Researcher: The target is the histidine utilization repressor.

Target sequence: MVSIHQRIFEDIETRIMAGVWQPGHRIPFEHELVHEYQCSRMTVNKALSALAQRGMITRRRKVGSFVASRQIDRTVMDIQDISTEAELAGHDHSYRILRRKIERLDAATAARLGEPTGADILRLHCLHTVDGKPNALERRIIMLAMVPSARTESFALVPPGKWLLDMVPWSKARHVIRAVSADAATARLLETERGKACLTLIRQTWQSSRTVTYVEIIHPGDRFQFAGDFHPTERGIPDQPPRRSAS

Starting minibinder: MTFEEVARLAGLENDDPEVQAAIRALFARFLQAMEAKPGDPEMTVRLMEILGKQFVRKSLRRSGGDFEFAKKVARFHRAAVDEYQEEARRQ

Here is the predicted structure of the unmutated complex.
């Protein structure tokens, strides 16, 4: 081991990259790092400054240092895409793009989203597989006026949900969960039976009051659940799962 | 940039076969990212960052929590991003 500041840098970098420390996580205080690594405060500051220069942490005056986040406004919402959730739970994820088409937004969907009829959109259908088994069917639209780079993105390397959350600023999201029955096409793609009870997650995402993306994700009910823990004295009403910020 | 160049910059050119396999797999994904967005270095770097995080996380999980192994993958990723950005600046 050549230098203590490089060791500090790499230890923090790796925790951030591996997701051990999530965006917004508070970095240990300088005095704690001084104690842990048995080094000077100047050595700790050198490592933290290098991390900040690379955009991996954000230093806030009088508050501390935090894992960098791409959230533009300070709405605290824990939005995770399917691939990240599977990986954090220790499962293998893969996906396949079933449909990709640039088209114009129909009137019914435009009214539902509060957007202009005829707006240019990218329509995406994606099948998600977790540990070799179909887990979710995603039906998404992306508003190309808000996300022009999506027009040329194939999503071959990164699935659409992950790509949008990591690359496109957003300020607000609404998440609705509904029960649905699988129709024949859905049942075939998810390798389940027609009429199967499914959970559908519906999400609309905005930046500055304009829609960025809208998605419907359908999961077979026997392969997916929402779960959340609540403490009665602190949270009060357990009517929906808690949400975490994602970036 | 080449795999051999990046591995040398990261000090990993003669590392264990398991490390070599992991960083070669990651480099192959970086090549795909560079081909996917020709002429857009900013987007290519962002794709490389996503891929790097995925590989570091997988490396830690699949090695049973071998943090030193995951650090080597992270070091390789950083070297690759830095080298790509340097090449993009020269154009």
């Amino acid at each position: 081991m050549v230098s203590i500041h490089q060791r500090i840098f790499e230890d923090i970098e790796t925790r951030i990259m591996a997701g051990v420390w999530q965006p917004g996580h508070r970095i240990p205080f300088e005095h704690e790092l001084v104690h842990e690594y048995q080094c000077s405060r100047m050595t700790v500051n050198k490592a933290l400054s290098a991390l900040a220069q690379r955009g991996m942490i954000t230093r806030r005056r009088k508050v501390g240092s935090f894992v960098a986040s791409r959230q533009i406004d300070r709405t605290v919402m824990d939005i995770q895409d399917i691939s990240t959730e599977a990986e954090l739970a220790g499962h293998d994820h893969s996906y396949r793009i079933l449909r990709r088409k640039i088209e114009r937004l129909d009137a019914a969907t435009a009214a539902r989203l509060g957007e202009p009829t005829g707006a240019d959109i990218l329509r995406l259908h994606c099948l998600h597989t977790v540990d070799g088994k179909p887990n979710a069917l995603e039906r998404r639209i992306i508003m190309l006026a808000m996300v022009p780079s999506a027009r040329t993105e194939s999503f071959a390397l990164v699935p659409p949900g992950k790509w949008l959350l990591d690359m496109v600023p957003w300020s607000k999201a609404r998440h609705v969960i509904r029960a649905v029955s699988a129709d024949a096409a859905t049942a075939r793609l998810l390798e389940t039976e027609r009429g199967k009870a499914c959970l559908t997650l519906i999400r609309q995402t905005w930046q500055s009051s304009r829609t960025v993306t809208y998605v419907e994700i359908i999961h077979p009910g026997d392969r997916f659940q929402f779960a959340g823990d609540f403490h009665p004295t602190e949270r009060g009403i357990p009517d929906q799962p808690p949400r975490r910020s994602a970036s | 940039m080449t795999f051999e160049e990046v591995a040398r910059l990261a000090g990993l050119e003669n590392d264990d076969p398991e490390v070599q396999a992991a960083i070669r797999a990651l480099f192959a994904r970086f090549l795909q990212a560079m081909e996917a967005k020709p002429g857009d270095p900013e987007m290519t770097v962002r794709l490389m960052e996503i891929l790097g995080k995925q590989f570091v996380r997988k490396s830690l999980r699949r090695s049973g929590g071998d943090f030193e192994f995951a650090k080597k993958v992270a070091r390789f990723h950083r070297a690759a991003v830095d080298e790509y950005q340097e090449e993009a600046r020269r154009q």

Modeller: Every structure and binding outcome here is a computed prediction, not a measurement.

Researcher: Is the binder edit Arg29Gly beneficial, detrimental or neutral?

Modeller: Neutral, by prediction, so the starting design remains the template we edit. Arg29, in helix 2, hydrogen-bonds to the backbone of target Leu157, whereas glycine only grazes that residue. The bond appears dispensable.

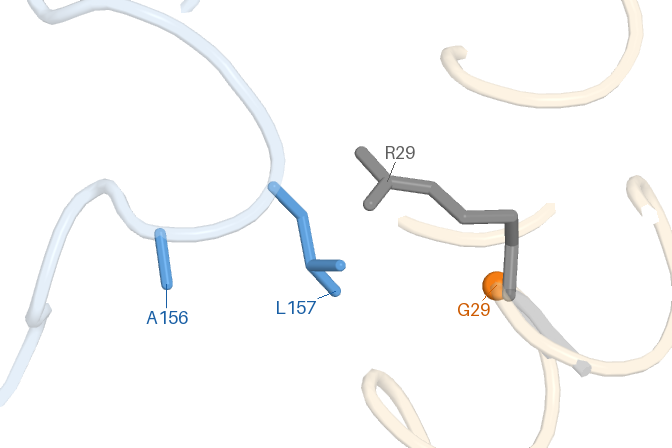
Arg29Gly beside target Ala156 and Leu157, with the old side chain gray, the new one orange and target residues blue. Throughout, dashed lines are the polar contacts of just the one model drawn; the text follows the consensus of the predictions, so the two can differ.

Researcher: Is Met43Phe/Val56Gln a gain or a loss for binding?

Modeller: A large predicted loss. In helix 3, Met43 rests against target Met167, and Val56 against target Met17 and Ala18. The mutant has no reliable docked arrangement, so its contacts are unknown. A rigid ring may fit poorly at one site, or a polar amide may not suit the other, greasy one.

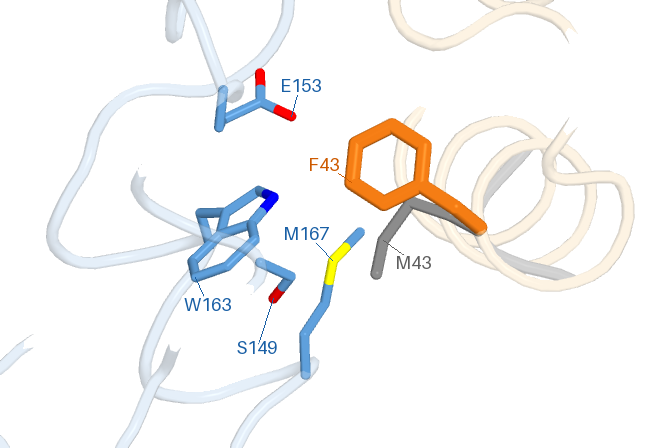
Met43Phe overlaid on the template's pose, with target Glu153, Trp163 and Met167.

Researcher: Is Lys37Tyr a favourable change?

Modeller: Yes, it is predicted to be favourable, and this mutant becomes the template. The loop lysine hydrogen-bonds to target Thr152 and forms a salt bridge with Glu153. Tyrosine instead hydrogen-bonds to target Glu153 and Trp163 and lies against Met167, so an uncharged polar group may suit this partly hydrophobic spot. Meanwhile binder Leu47 moves from target Met167 to Leu157, and binder Arg29 loses its backbone bond.

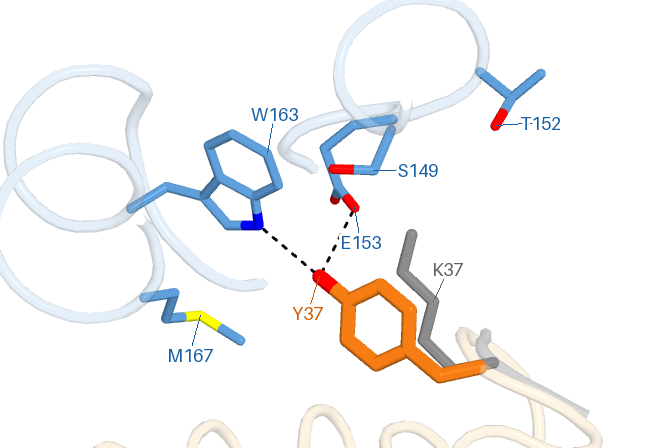
Lys37Tyr with target Thr152, Glu153, Trp163 and Met167.

Researcher: What happens to binding with Gln32Glu?

Modeller: It is expected to stay level, and the template is unchanged. Both side chains lean on target Leu157 from helix 2. They have similar shapes, and the contact seems indifferent to the added charge.

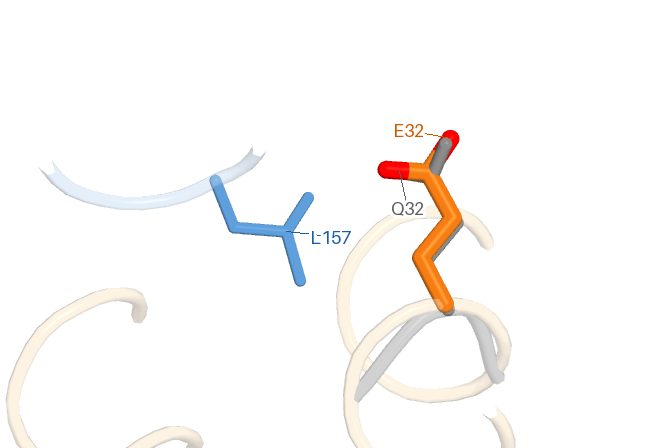
Gln32Glu beside target Leu157.

Researcher: Which label fits Lys53Ile: beneficial, detrimental or neutral?

Modeller: Detrimental, in the prediction. Either residue touches target Met17 from helix 3, but the surroundings adjust. Binder Tyr37 leaves target Met167, while binder Arg57 stops packing against target Glu87 and moves its backbone bond from Ala18 to Met17. Binder Leu47 and Leu51 gain hydrophobic contacts, apparently without compensating. A long, flexible, positive side chain may fit here better than a branched one.

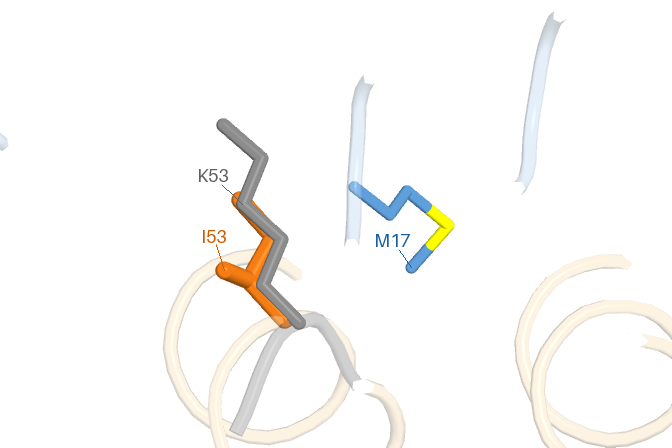
Lys53Ile beside target Met17.

Researcher: Does Tyr37Gln come out as a gain or a loss?

Modeller: Neither in the model, so Tyr37 stays. Glutamine keeps the hydrogen bond to target Glu153 but gives up Trp163 and Met167, and binder Leu47 returns to that methionine. This suggests the ring is optional, and that an uncharged hydrogen-bonding partner for Glu153 may be enough.

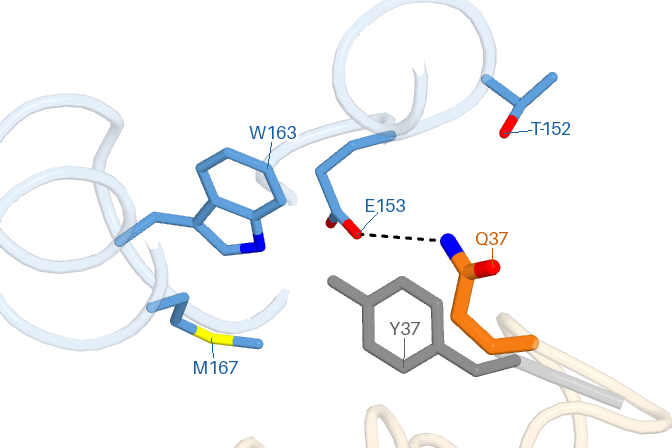
Tyr37Gln with target Glu153, Trp163 and Met167.

Researcher: Would Gln20Leu/Ile50Met/Arg57Gln be favourable?

Modeller: No, it is predicted to be unfavourable. Position 20, in helix 2, has no lasting target contact either way. In helix 3, Met50 keeps isoleucine's contacts with target Lys162, Asp166 and Met167 and adds Val158. Gln57 retains the bond to the backbone of target Ala18 but cannot make arginine's salt bridge with Glu87. That lost pairing is a plausible cause, though the edits cannot be separated.

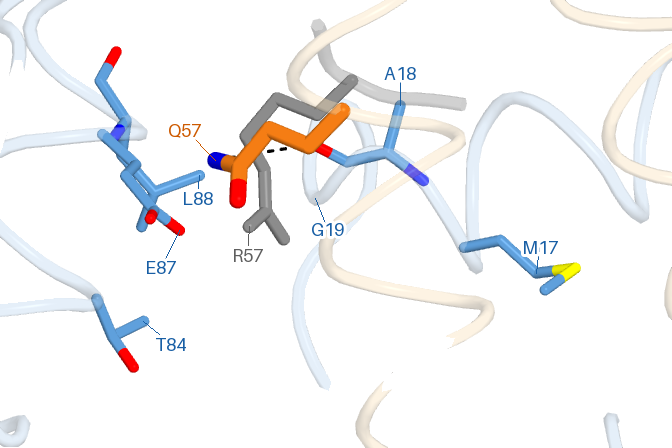
Arg57Gln with target Ala18, Glu87 and Leu88.

Researcher: How does binding respond to Arg29Phe/Phe67Lys?

Modeller: Predicted binding deteriorates sharply. Position 29 only brushes target Leu157 before and after. Phe67, in helix 4, lies across target Asp11, Thr14 and Arg15, whereas lysine finds no lasting partner. The binder shifts, its Lys53 and Val56 leave target Met17, and Val56 also leaves target Ala18. Losing the ring is the likelier cause, since a flat surface can cover the carbon-rich parts of polar side chains.

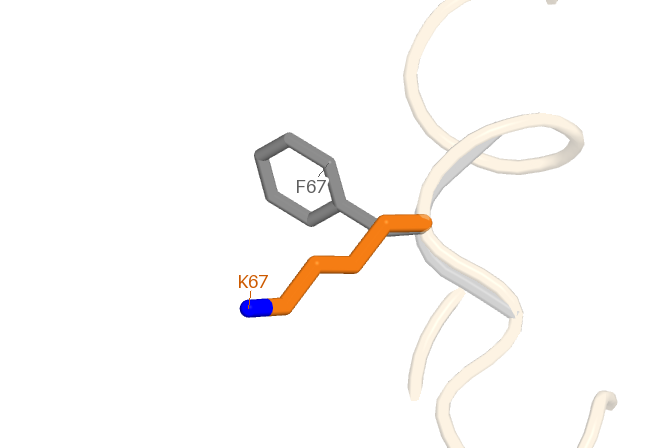
Phe67Lys, with the template overlaid on the mutant's pose.

Researcher: How would you label Ala33Ile/Lys71His?

Modeller: Strongly detrimental by prediction, with no dependable placement on the target. Ala33, in helix 2, hardly reaches target Leu157. Lys71, in helix 4, lies along target Glu10 and Thr14 and pairs with Asp11. Histidine is shorter and mostly uncharged, so it may forfeit that salt bridge, although isoleucine's bulk could also be responsible.

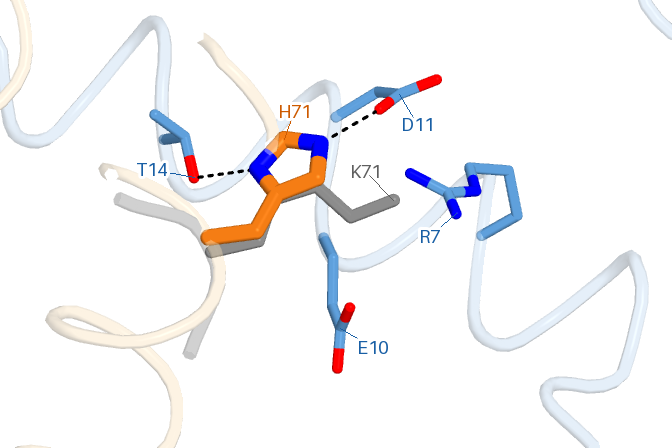
Lys71His with target Glu10, Asp11 and Thr14.

Researcher: Gain or loss for Leu47Ile/Arg57Leu?

Modeller: A computed loss. In helix 3, Ile47 keeps target Leu157 and Val158 and adds Met167. Leu57 still touches target Ala18, Glu87 and Leu88, but lacks arginine's hydrogen bond and salt bridge. Binder Tyr37 also loses target Trp163 and Met167, and binder Arg61 loses its bridge to target Asp92. The contacts gained seem not to repay the polar ones lost, though either edit could contribute.

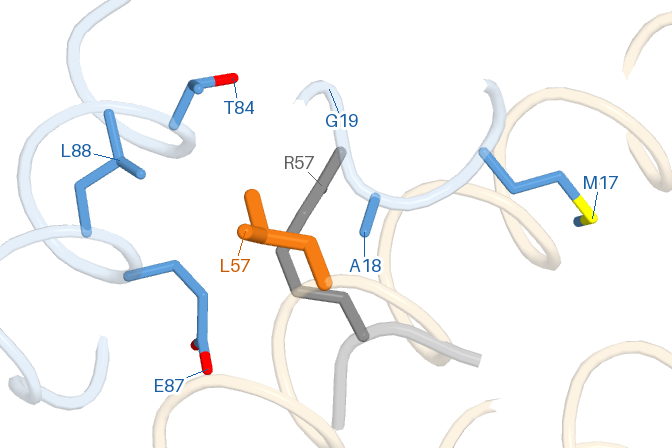
Arg57Leu with target Ala18, Glu87 and Leu88.

Researcher: Is Ile50Phe/Leu60Asp/His77Phe favourable for binding?

Modeller: No, the prediction is very unfavourable and yields no trustworthy complex. In the template, Ile50 meets target Lys162, Asp166 and Met167, Leu60 in helix 3 skims target Ala18 and Val20, and His77 in helix 4 touches target Met17. Aspartate would put a charge beside nonpolar groups, and either phenylalanine might crowd its site, but these are inferences.

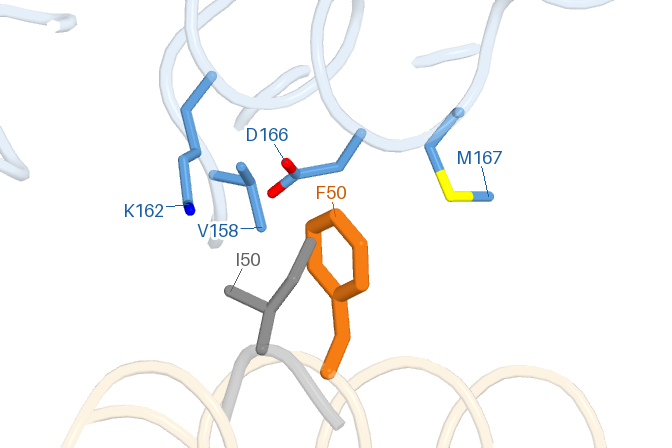
Ile50Phe with target Val158, Lys162, Asp166 and Met167.

Researcher: What happens when the binder carries Leu60Ala/Arg78Gln?

Modeller: Modelled binding falls steeply. Arg78, in helix 4, lies against target Phe9, Glu13 and Arg54 and forms salt bridges with Glu10 and Glu13. Glutamine holds none of these. Ala60, like leucine, makes only glancing contact. Binder Lys53 also loses target Met17, and binder Arg57 loses its bond to target Ala18. The arginine's removal looks the larger change, but it is not isolated.

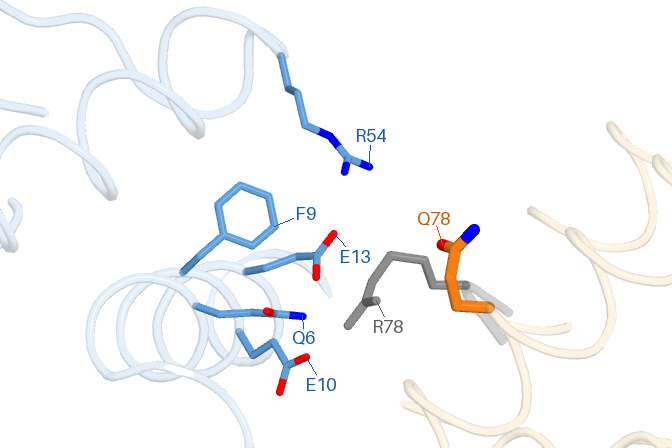
Arg78Gln with target Phe9, Glu10, Glu13 and Arg54.

Researcher: Is Ile50Arg/Ala74Val beneficial, detrimental or neutral?

Modeller: Beneficial by prediction, and both edits enter the template. Arg50 lies along target Val158 and Lys162 and forms a salt bridge with Asp166, which isoleucine merely touches. In helix 4, Ala74 scarcely reaches target Glu13, Thr14 and Met17, while the larger valine settles against them. Charge pairing, gap filling or both may explain the gain, even though binder Tyr37 leaves target Met167 and binder Arg57 leaves target Leu88.

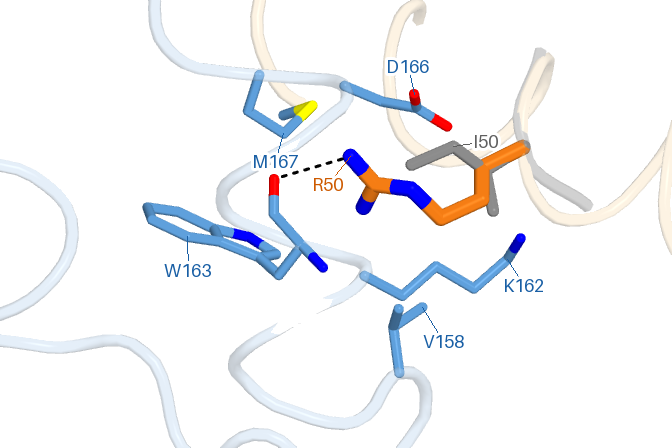
Ile50Arg with target Val158, Lys162 and Asp166.

Researcher: Is Arg57Pro/Arg61Asn/Phe67Tyr a gain or a loss?

Modeller: A heavy predicted loss, leaving the binder's placement uncertain. In the template, Arg57 bonds to the backbone of target Ala18, Arg61 bonds to that of target Glu87 and touches Gly90, and Phe67 covers target Asp11, Thr14 and Arg15. Proline could distort helix 3, asparagine shortens the reach from that helix, and tyrosine adds a hydroxyl to accommodate. Any of these might contribute.

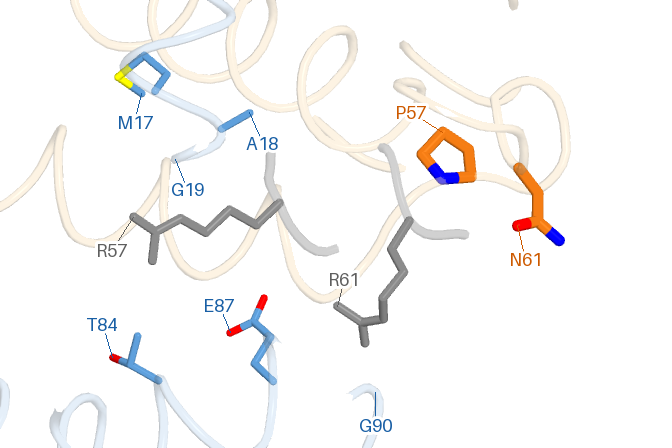
Arg57Pro/Arg61Asn overlaid on the template's pose, with target Ala18, Glu87 and Gly90.

Researcher: Does Arg50Met/Arg78His count as favourable?

Modeller: No, it is computed to be highly unfavourable, and no convincing bound arrangement emerges. Methionine cannot reproduce Arg50's salt bridge with target Asp166, and histidine is a poor substitute for Arg78 at target Glu10 and Glu13. Removing positive charge from both acidic sites probably costs too much, though each edit's share is unknown.

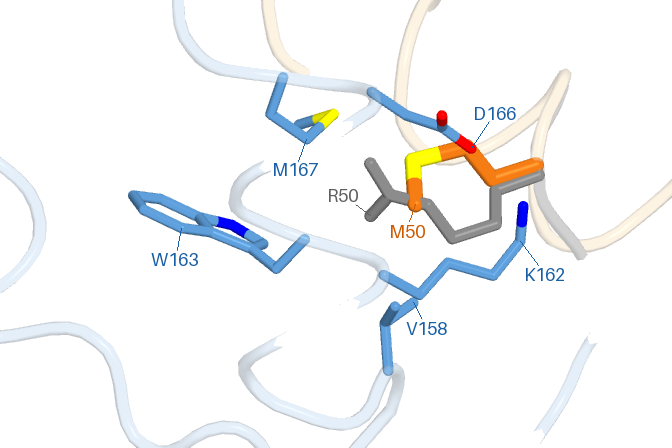
Arg50Met with target Val158, Lys162 and Asp166.

Researcher: What does Phe3Tyr/Lys53Arg/Leu60Tyr do to binding?

Modeller: Binding is predicted to improve, and this mutant becomes the template. Position 3, in helix 1, has no persistent target contact either way. Arg53 preserves lysine's charge and its contact with target Met17. Tyr60 rests on target Ala18 and Val20, which leucine only skims. Binder Arg61 gains target Leu88, while binder Arg57 loses its bond to target Ala18 and binder Lys71 leaves target Glu10. The ring's fuller coverage is a plausible explanation, but no mutant tests it alone.

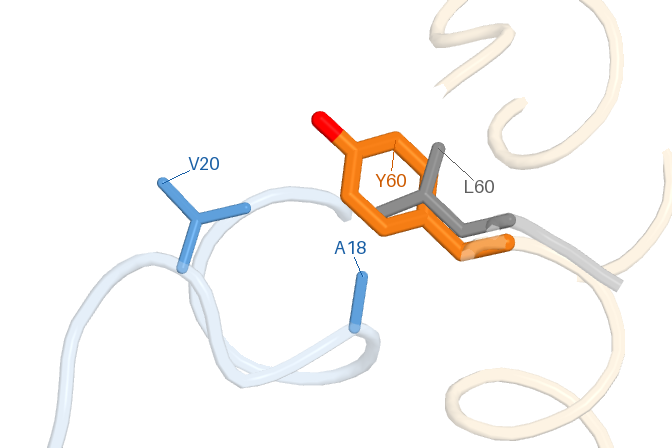
Leu60Tyr beside target Ala18 and Val20.

Researcher: Which design is best overall?

Modeller: The one carrying Phe3Tyr/Lys37Tyr/Ile50Arg/Lys53Arg/Leu60Tyr/Ala74Val. Its predicted binding is far better than the starting design's, and its interface is modelled with confidence.

Final sequence: MTYEEVARLAGLENDDPEVQAAIRALFARFLQAMEAYPGDPEMTVRLMERLGRQFVRKSYRRSGGDFEFAKKVVRFHRAAVDEYQEEARRQ

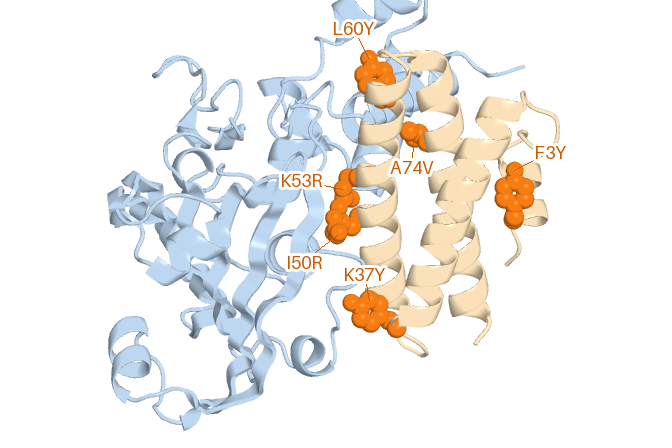
The whole final complex, with the target pale blue, the binder pale orange and side chains that differ from the start as orange spheres.

Researcher: What does this target want from a binder?

Modeller: The predictions favour an interface carried by helices 3 and 4, with long positive side chains facing the target's acids. Binder Arg50 pairs with target Asp166, Lys71 with Asp11, Arg75 with Glu10, and Arg78 with Glu10 and Glu13. Binder Asp82 supplies the opposite pairing with target Arg54.

They also favour close packing around target Thr14, Met17, Ala18 and Val20. On the binder, that means valines at 56 and 74, rings at 60, 67 and 77, and lysine or arginine at 53. At loop position 37, tyrosine or glutamine can hydrogen-bond to target Glu153. Binder positions 29 and 32 look more tolerant.

The predictions argue against isoleucine at binder position 53 and against stripping the charge from 50, 57, 71 or 78. They likewise discourage glutamine at 56, aspartate at 60, lysine at 67 and proline within helix 3. Apart from Lys53Ile, those warnings come from combined edits, so they are less certain for any single position.